The target is arsenate reductase from Snodgrassella.

Target sequence: MSIRIYGISQCNTVKKARQWLIEQHISAEFIDLKKIPPTITDLQHWLTQIPKETLINSKGTTWRKLSADEKLNALSSNEAAINLMMNQPSVIKRPILVNNQRVLVGFDAQQYTEFLA

Starting nanobody, numbered sequentially along the chain: QVQLVESGGGLVQAGGSLRLSCAASGRTSGIIVMGWFRQAPGKEREFVAAIEWSEGSTYYADSVKGRFTISRDNAKNTVYLQMNSLKPEDTAVYYCAALERIRGRDTEEEFKLYWGQGTQVTVSS

Folding the sequences together gives this model.
């Protein structure tokens, strides 16, 4: 079973998560969301465990530049949220850590320890 | 904390008109946009129209543009959907929606979407 970490390589939080994994001697495959956007299947799977309101990074500039109707539509359904995240992957909160079908969003060392235990 | 009450649905002949209303109550000061979605039998819920609460900018799905008009009365916290030149394809349950922006602790913003109960619009041929 491989561990996958999704993110954007320039993101400080993603860098911290990857360095923490190295320091813990945990092997993880990095998937750059700008180079390899997530598939519909990936996003559907993540949404079974993470609400769309959490998975979308409402603090980022990509979200803030959306018009009010685009925000309304994106939150109206999982299908609409998936369309936004596929078309603009930078709106996805990162990193996303996947281990044995389980999904965790963001980086916190305590949460990573518990998630990977 | 936001309640949406819809009214104005019903049965109308093709080519006719209908006006939907949606009144918002409760904690309404954070609402940034209100709008309408619809769901026909066997189909996914789809966007119809929206209006920004403060600036009044309006948005429409291509399928209704030119036939439907969204408007608001800020004093009544009410949004309206004037539906003209109705077609049988407009038959659906129409849902009012409101997007609330909530300021959390540490100045973080959260967004919450509220739905009305839905009102049936039936357009007979």
């Amino acid at each position: 079973m491989s561990i996958r970490i999704y993110g954007i390589s320039q993101c400080n939080t993603v860098k911290k998560a990857r360095q923490w994994l190295i320091e813990q001697h945990i092997s993880a495959e990095f998937i750059d969301l700008k180079k390899i956007p997530p598939t519909i299947t990936d996003l559907q799977h993540w949404l079974t465990q993470i609400p769309k309101e959490t998975l979308i990074n409402s603090k980022g500039t990509t979200w803030r530049k959306l018009s009010a109707d685009e925000k309304l539509n994106a939150l109206s359904s999982n299908e609409a949220a998936i369309n936004l995240m596929m078309n603009q992957p930078s709106v996805i909160k990162r990193p996303i850590l996947v281990n044995n079908q389980r999904v965790l969003v963001g980086f916190d060392a305590q949460q990573y320890t518990e998630f990977l235990a | 904390q936001v309640q949406l009450v819809e009214s104005g649905g019903g049965l109308v002949q093709a080519g006719g008109s209908l006006r939907l209303s949606c009144a918002a109550s409760g904690r309404t000061s954070g609402i940034i946009v209100m709008g309408w979605f619809r769901q026909a039998p066997g189909k996914e819920r789809e966007f119809v129209a929206a209006i920004e609460w403060s600036e009044g900018s309006t948005y429409y799905a291509d399928s209704v543009k030119g036939r439907f008009t969204i408007s608001r009365d800020n004093a009544k916290n009410t949004v309206y959907l004037q539906m003209n030149s109705l077609k049988p394809e407009d038959t659906a349950v129409y849902y009012c929606a409101a997007l609330e922006r909530i300021r959390g602790r540490d100045t973080e913003e959260e967004f919450k979407l509220y739905w009305g109960q839905g009102t049936q619009v039936t357009v007979s041929s």

All structures and outcomes here are computed predictions, not measurements.

## Candidate 1

In the starting binder, Y59 in CDR2 rests against target D69, and L99 in CDR3 against target K71 and L72. Does Y59A/L99Q make the binder bind better?

Result: No, it is predicted to bind far worse.

No reliable pose emerges. Removing a ring and making a leucine polar probably sacrifices nonpolar contact, though either change could be responsible. The starting design remains the incumbent, the best so far.

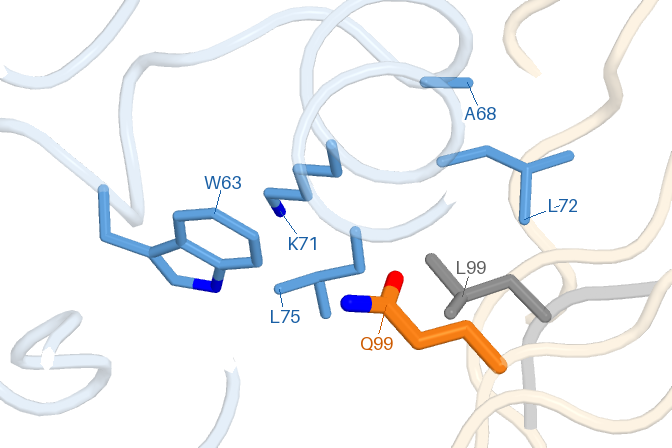
L99Q near target K71 and L72, with the old side chain gray, the new one orange and target residues blue. In every panel, a dashed line is a polar contact in that particular model; the text counts only contacts that most of the models share.

## Candidate 2

Binder A50 in CDR2 grazes target D69 and L72, while Y59 lies against D69. What is the verdict on A50Q/Y59H?

Result: Unfavorable, with much weaker binding predicted.

The binder has no dependable placement. Glutamine may crowd the space alanine occupies, or histidine may be too small and polar to replace tyrosine.

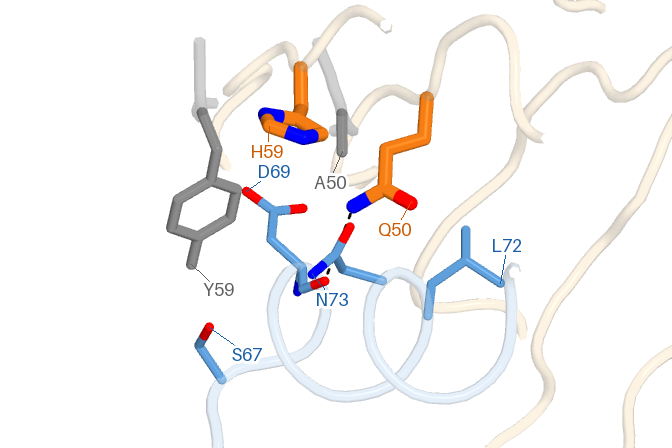
A50Q/Y59H beside target S67, D69, L72 and N73.

## Candidate 3

Binder V33 in CDR1 sits against target A68 and L72, while T107 in CDR3 makes no consistent contact. How does V33I/T107G affect complex formation?

Result: Complex formation is predicted to be favored.

I33 keeps both contacts and also reaches K71. Binder Y59 picks up target A68 as binder E52 loses it. Isoleucine's extra carbon plausibly fills out the helix contact, although glycine could help by relaxing CDR3. Both changes enter the incumbent.

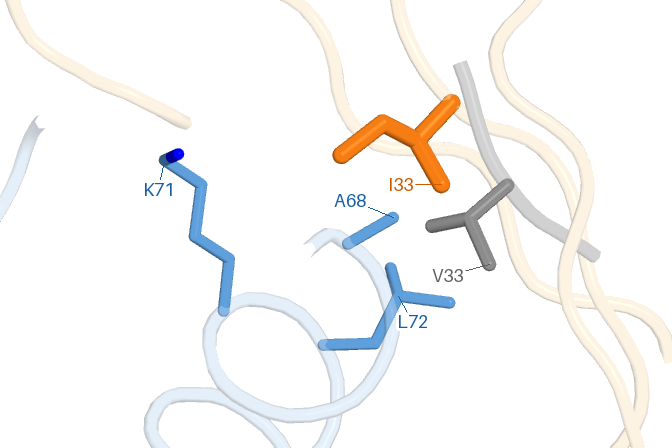
V33I beside target A68, K71 and L72.

## Candidate 4

Binder I33 touches target A68, K71 and L72, and E108 in CDR3 forms a salt bridge with target K59. True or false: I33F/E108D would outperform the incumbent.

Result: False, it is predicted to fall far short.

No convincing complex forms in the model. Phenylalanine may be too bulky against the helix, and aspartate, though still negative, may be too short to reach K59.

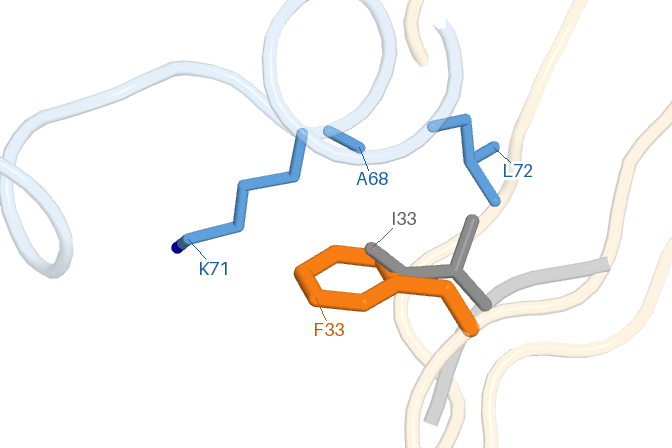
I33F beside target A68, K71 and L72.

## Candidate 5

In CDR3, D106 forms a salt bridge with target K93, and E109 just brushes target S58. Is binding weaker or stronger with D106N/E109Q?

Result: Neither, as predicted binding is about the same.

N106 loses the bridge, but binder E110 takes over at K93 and hydrogen-bonds to target T54. Q109 makes a backbone hydrogen bond to S58 and leans on K59. Gains and losses may cancel, and the incumbent stays.

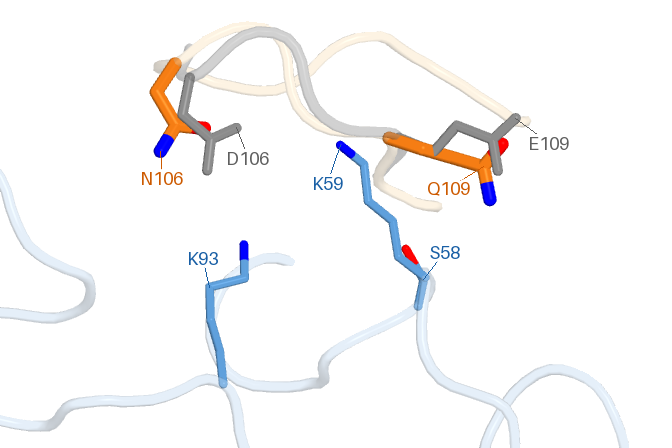
D106N/E109Q near target S58, K59 and K93.

## Candidate 6

Binder I33 lies against target A68, K71 and L72, and L99 also touches K71. Is I33K/L99F worth making?

Result: Probably not, since predicted binding falls sharply.

The pose becomes uncertain. Lysine would bring a positive charge to a largely nonpolar patch beside K71, and phenylalanine may crowd the same spot.

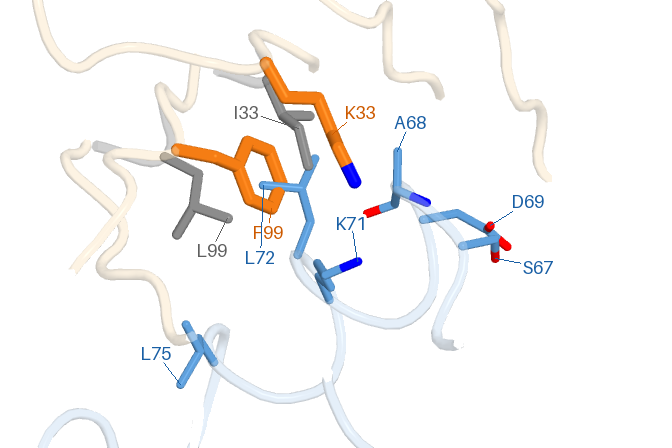
I33K/L99F overlaid on the incumbent's pose, near target A68, K71 and L72.

## Candidate 7

Binder E109 has only glancing contact with target S58, while F111, also in CDR3, rests on S58 and W63. Does E109Q/F111I improve binding?

Result: Yes, predicted binding goes up.

Q109 hydrogen-bonds to the S58 backbone and lies along K59. I111 keeps S58 and W63 and adds E53 and L75. Binder F47 gains target N73, while L113 loses target S76.

E109Q brought no net gain alongside D106N, which hints that the branched side chain at 111 fits better than the ring, though neither change is isolated. This becomes the incumbent.

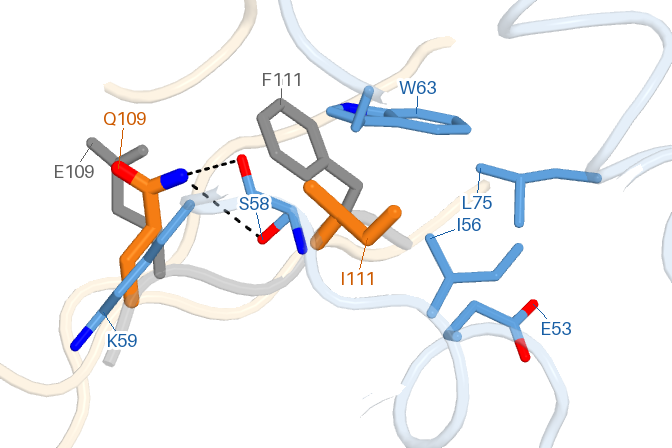
E109Q/F111I among target E53, S58, K59, W63 and L75.

## Candidate 8

Binder I33 meets target A68, K71 and L72, and I111 meets E53, S58, W63 and L75. What is the verdict on I33W/I111Y?

Result: Unfavorable, with a large predicted loss of binding.

There is no trustworthy pose to inspect. Two large rings may overfill the interface. Because the earlier F111 is accommodated and the I33F candidate loses its pose, tryptophan is the likelier cause.

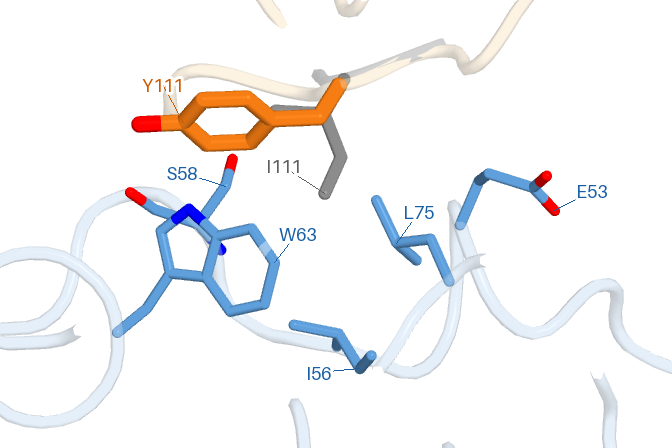
I111Y overlaid on the incumbent's pose, near target E53, S58, W63 and L75.

## Candidate 9

Binder E100 in CDR3 has no regular partner on the target, while I111 touches E53, S58, W63 and L75. What does E100L/I111V do to complex formation?

Result: The prediction favors complex formation.

L100 also lacks steady contact, and V111 keeps only S58 and W63. However, binder K112 now meets target E53, and L113 gains L72 and S76. Binder F47 leaves target N73, and binder E44 is no longer near the like charge of target E79.

The smaller valine may let its neighbors settle closer, but the contacts cannot reveal what L100 contributes. Both changes are carried forward.

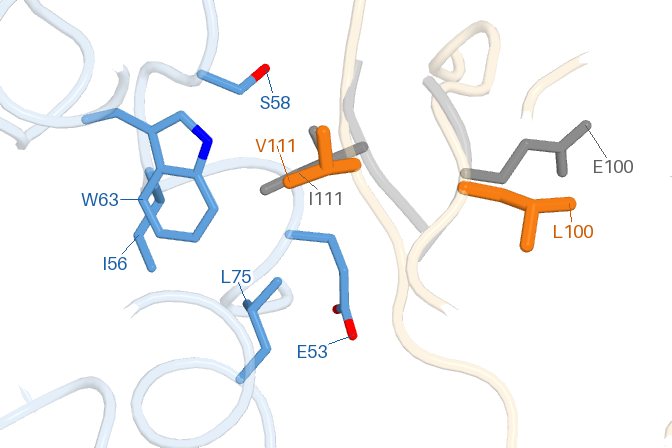
E100L/I111V with target E53, S58, W63 and L75.

## Candidate 10

Binder E108 forms a salt bridge with target K59. E110 forms another with K93 and hydrogen-bonds to T54. True or false: E108Y/E110N would beat the incumbent.

Result: False, it is predicted to underperform.

Y108 has no steady contact, and N110 keeps only a hydrogen bond to K93. Binder L113 also loses target L72 and S76. Removing both acids probably loosens the loop's hold on the two lysines.

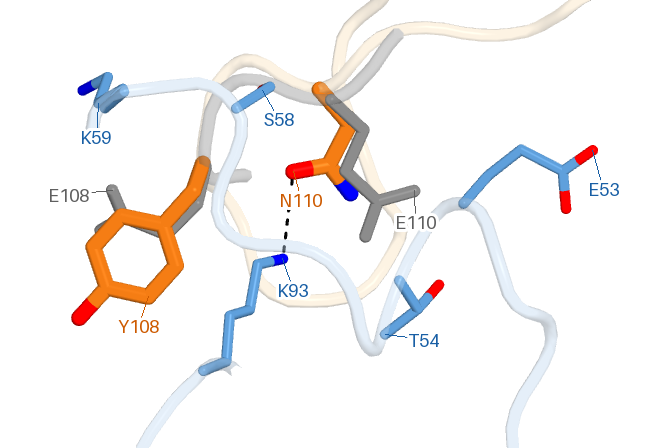
E108Y/E110N near target T54, K59 and K93.

## Candidate 11

Binder Q109 lies along target K59, and V111 against S58 and W63. Is binding weaker or stronger with Q109K/V111M?

Result: Weaker, according to the prediction.

K109 only skims S58 and K59. M111 reaches the same partners as valine, and binder L113 loses target L72. Repulsion between K109 and K59 is a plausible cause, though the longer methionine may also shift the loop.

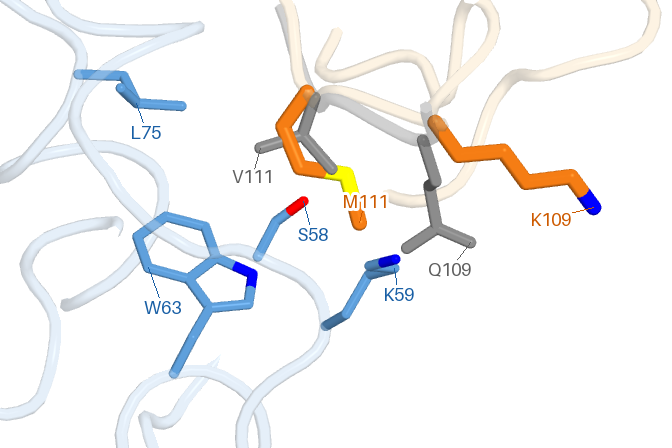
Q109K/V111M near target S58, K59 and W63.

## Candidate 12

In CDR2, E52 is at the fringe of target A68, and Y59 covers S67 and A68. Is E52R/Y59L worth making?

Result: Probably not, as a steep drop in binding is expected.

Binder R52 hydrogen-bonds to the backbone of target S76 but sits near the like charge of target K52. L59 moves to W63 and L75. Binder I33, F37 and Q109 lose target K71, S76 and K59, respectively. Such different partners suggest that the binder has swung into a poorer orientation.

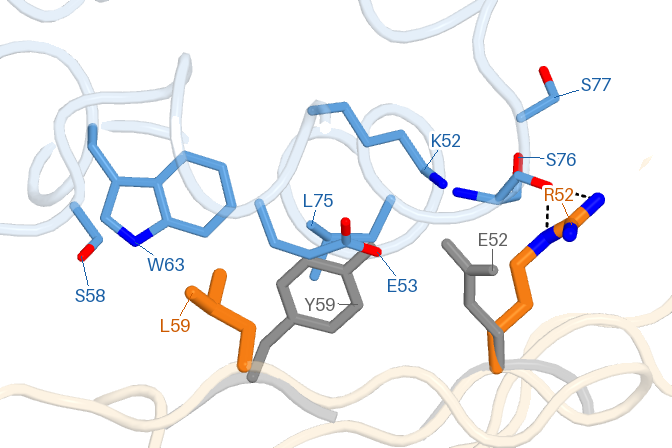
E52R/Y59L near target K52, W63, L75 and S76, with the old binder overlaid on the new pose.

## Candidate 13

Binder V111 touches target S58 and W63, and L113 in CDR3 spans L72, L75 and S76. Does V111H/L113F make the binder bind better?

Result: No, predicted binding stays about the same.

Both keep their partners. H111 adds a hydrogen bond to W63, and F113 a backbone hydrogen bond to E53. Binder E52, A97 and L99 gain target A68, L72 and L75, respectively, but E110 loses its salt bridge to K93. That loss may offset the gains, and the incumbent stays.

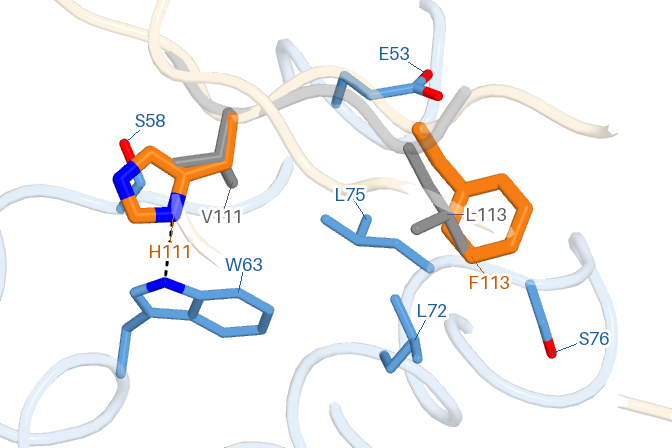
V111H/L113F among target E53, W63, L72, L75 and S76.

## Candidate 14

Binder G35 in CDR1 makes marginal contact with target L72, and Y59 rests on S67 and A68. What is the verdict on G35I/Y59N?

Result: Unfavorable, with far weaker binding expected.

The model finds no settled pose. Glycine may leave room for L72 that isoleucine blocks, while asparagine gives up tyrosine's broad face.

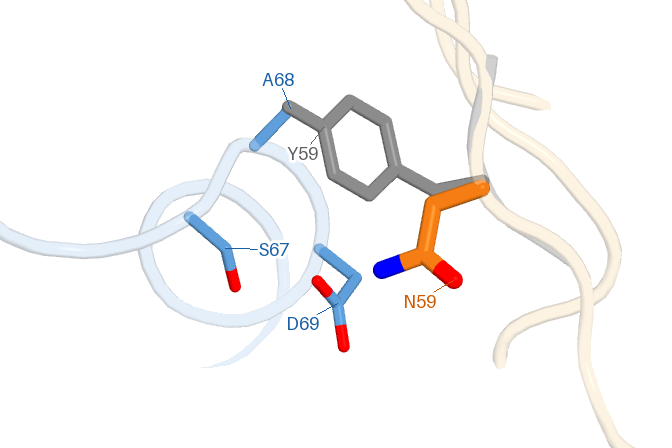
Y59N overlaid on the incumbent's pose, beside target S67, A68 and D69.

## Candidate 15

Binder Y59 lies against target S67 and A68, and L113 against L72, L75 and S76. How does Y59E/L113I affect complex formation?

Result: Complex formation is predicted to be disfavored.

E59 keeps both contacts and hydrogen-bonds to S67 and the backbone of A68 and D69, but brings its charge close to D69. Binder V111 gains target L75, while I113 and F37 lose S76 and E108 loses its bridge to K59. Repulsion and lost contacts appear to outweigh the new hydrogen bonds.

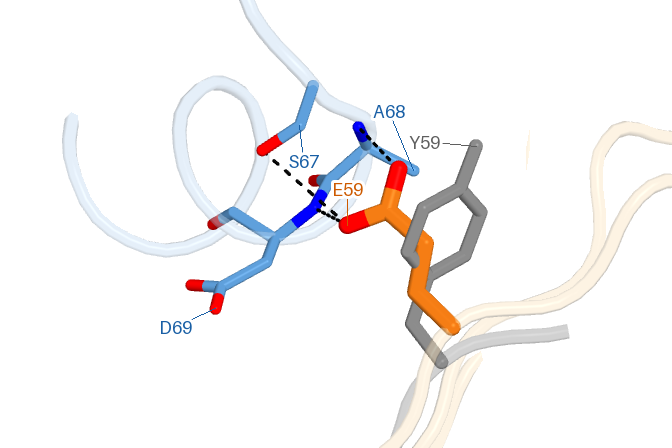
Y59E beside target S67, A68 and D69.

## Candidate 16

Binder G35 lightly touches target L72, and L113 covers L72, L75 and S76. True or false: G35Y/L113W would outperform the incumbent.

Result: False, it is predicted to do far worse.

No credible pose results. Two large rings may compete for space around L72. Phenylalanine is accommodated at 113, so suspicion leans toward position 35, although tryptophan may also be too big.

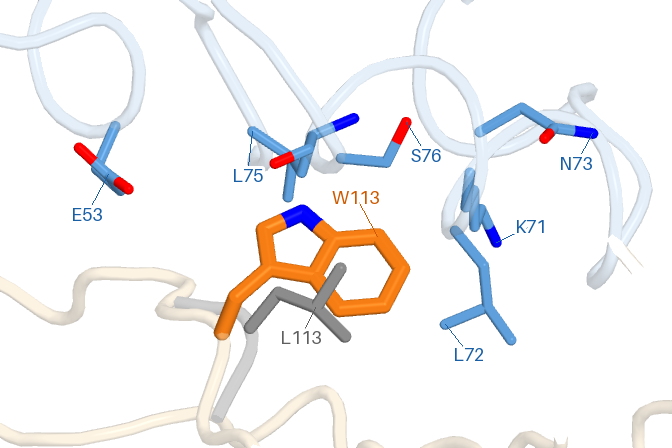
L113W overlaid on the incumbent's pose, near target L72, L75 and S76.

## What the predictions favor

The best design is candidate 9, which carries V33I/E100L/T107G/E109Q/F111V. It is predicted to bind far better than the starting nanobody, with a confidently modelled interface.

Its sequence: QVQLVESGGGLVQAGGSLRLSCAASGRTSGIIIMGWFRQAPGKEREFVAAIEWSEGSTYYADSVKGRFTISRDNAKNTVYLQMNSLKPEDTAVYYCAALLRIRGRDGEQEVKLYWGQGTQVTVSS

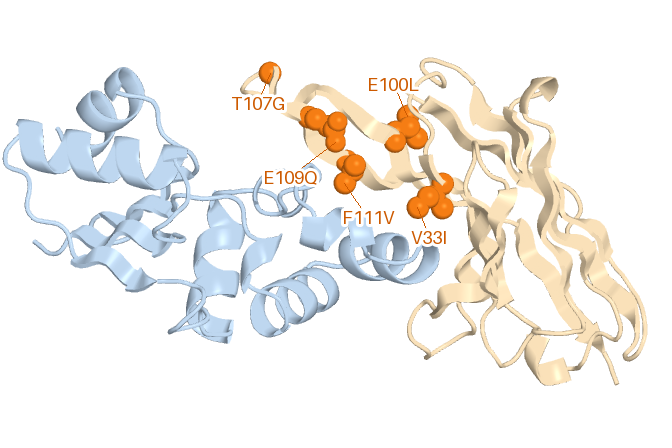
The whole final complex, with the target pale blue, the binder pale orange and side chains that differ from the start as orange spheres.

Along the target's helical stretch from A68 to S76, the predictions favor closely fitted nonpolar side chains. Binder I33 meets A68, K71 and L72, and L113 covers L72, L75 and S76, supported by framework F37, F47 and W115. Tyrosine is preferred at binder position 59, over target S67 and A68, since every candidate replacing it is predicted to bind worse.

At target S58 and W63, a compact branched residue at binder position 111 does best, although histidine is tolerated alongside F113. Target K59 and K93 call for acidic partners, supplied by binder E108 and E110, with neutral Q109 between them.

The predictions discourage rings or lysine at binder position 33, bulk in place of G35, loss of the two CDR3 salt bridges, and like charges beside target K59 or D69. Extra hydrogen bonds do not by themselves ensure a predicted gain. Because every candidate combines two changes, these preferences remain inferences about individual positions.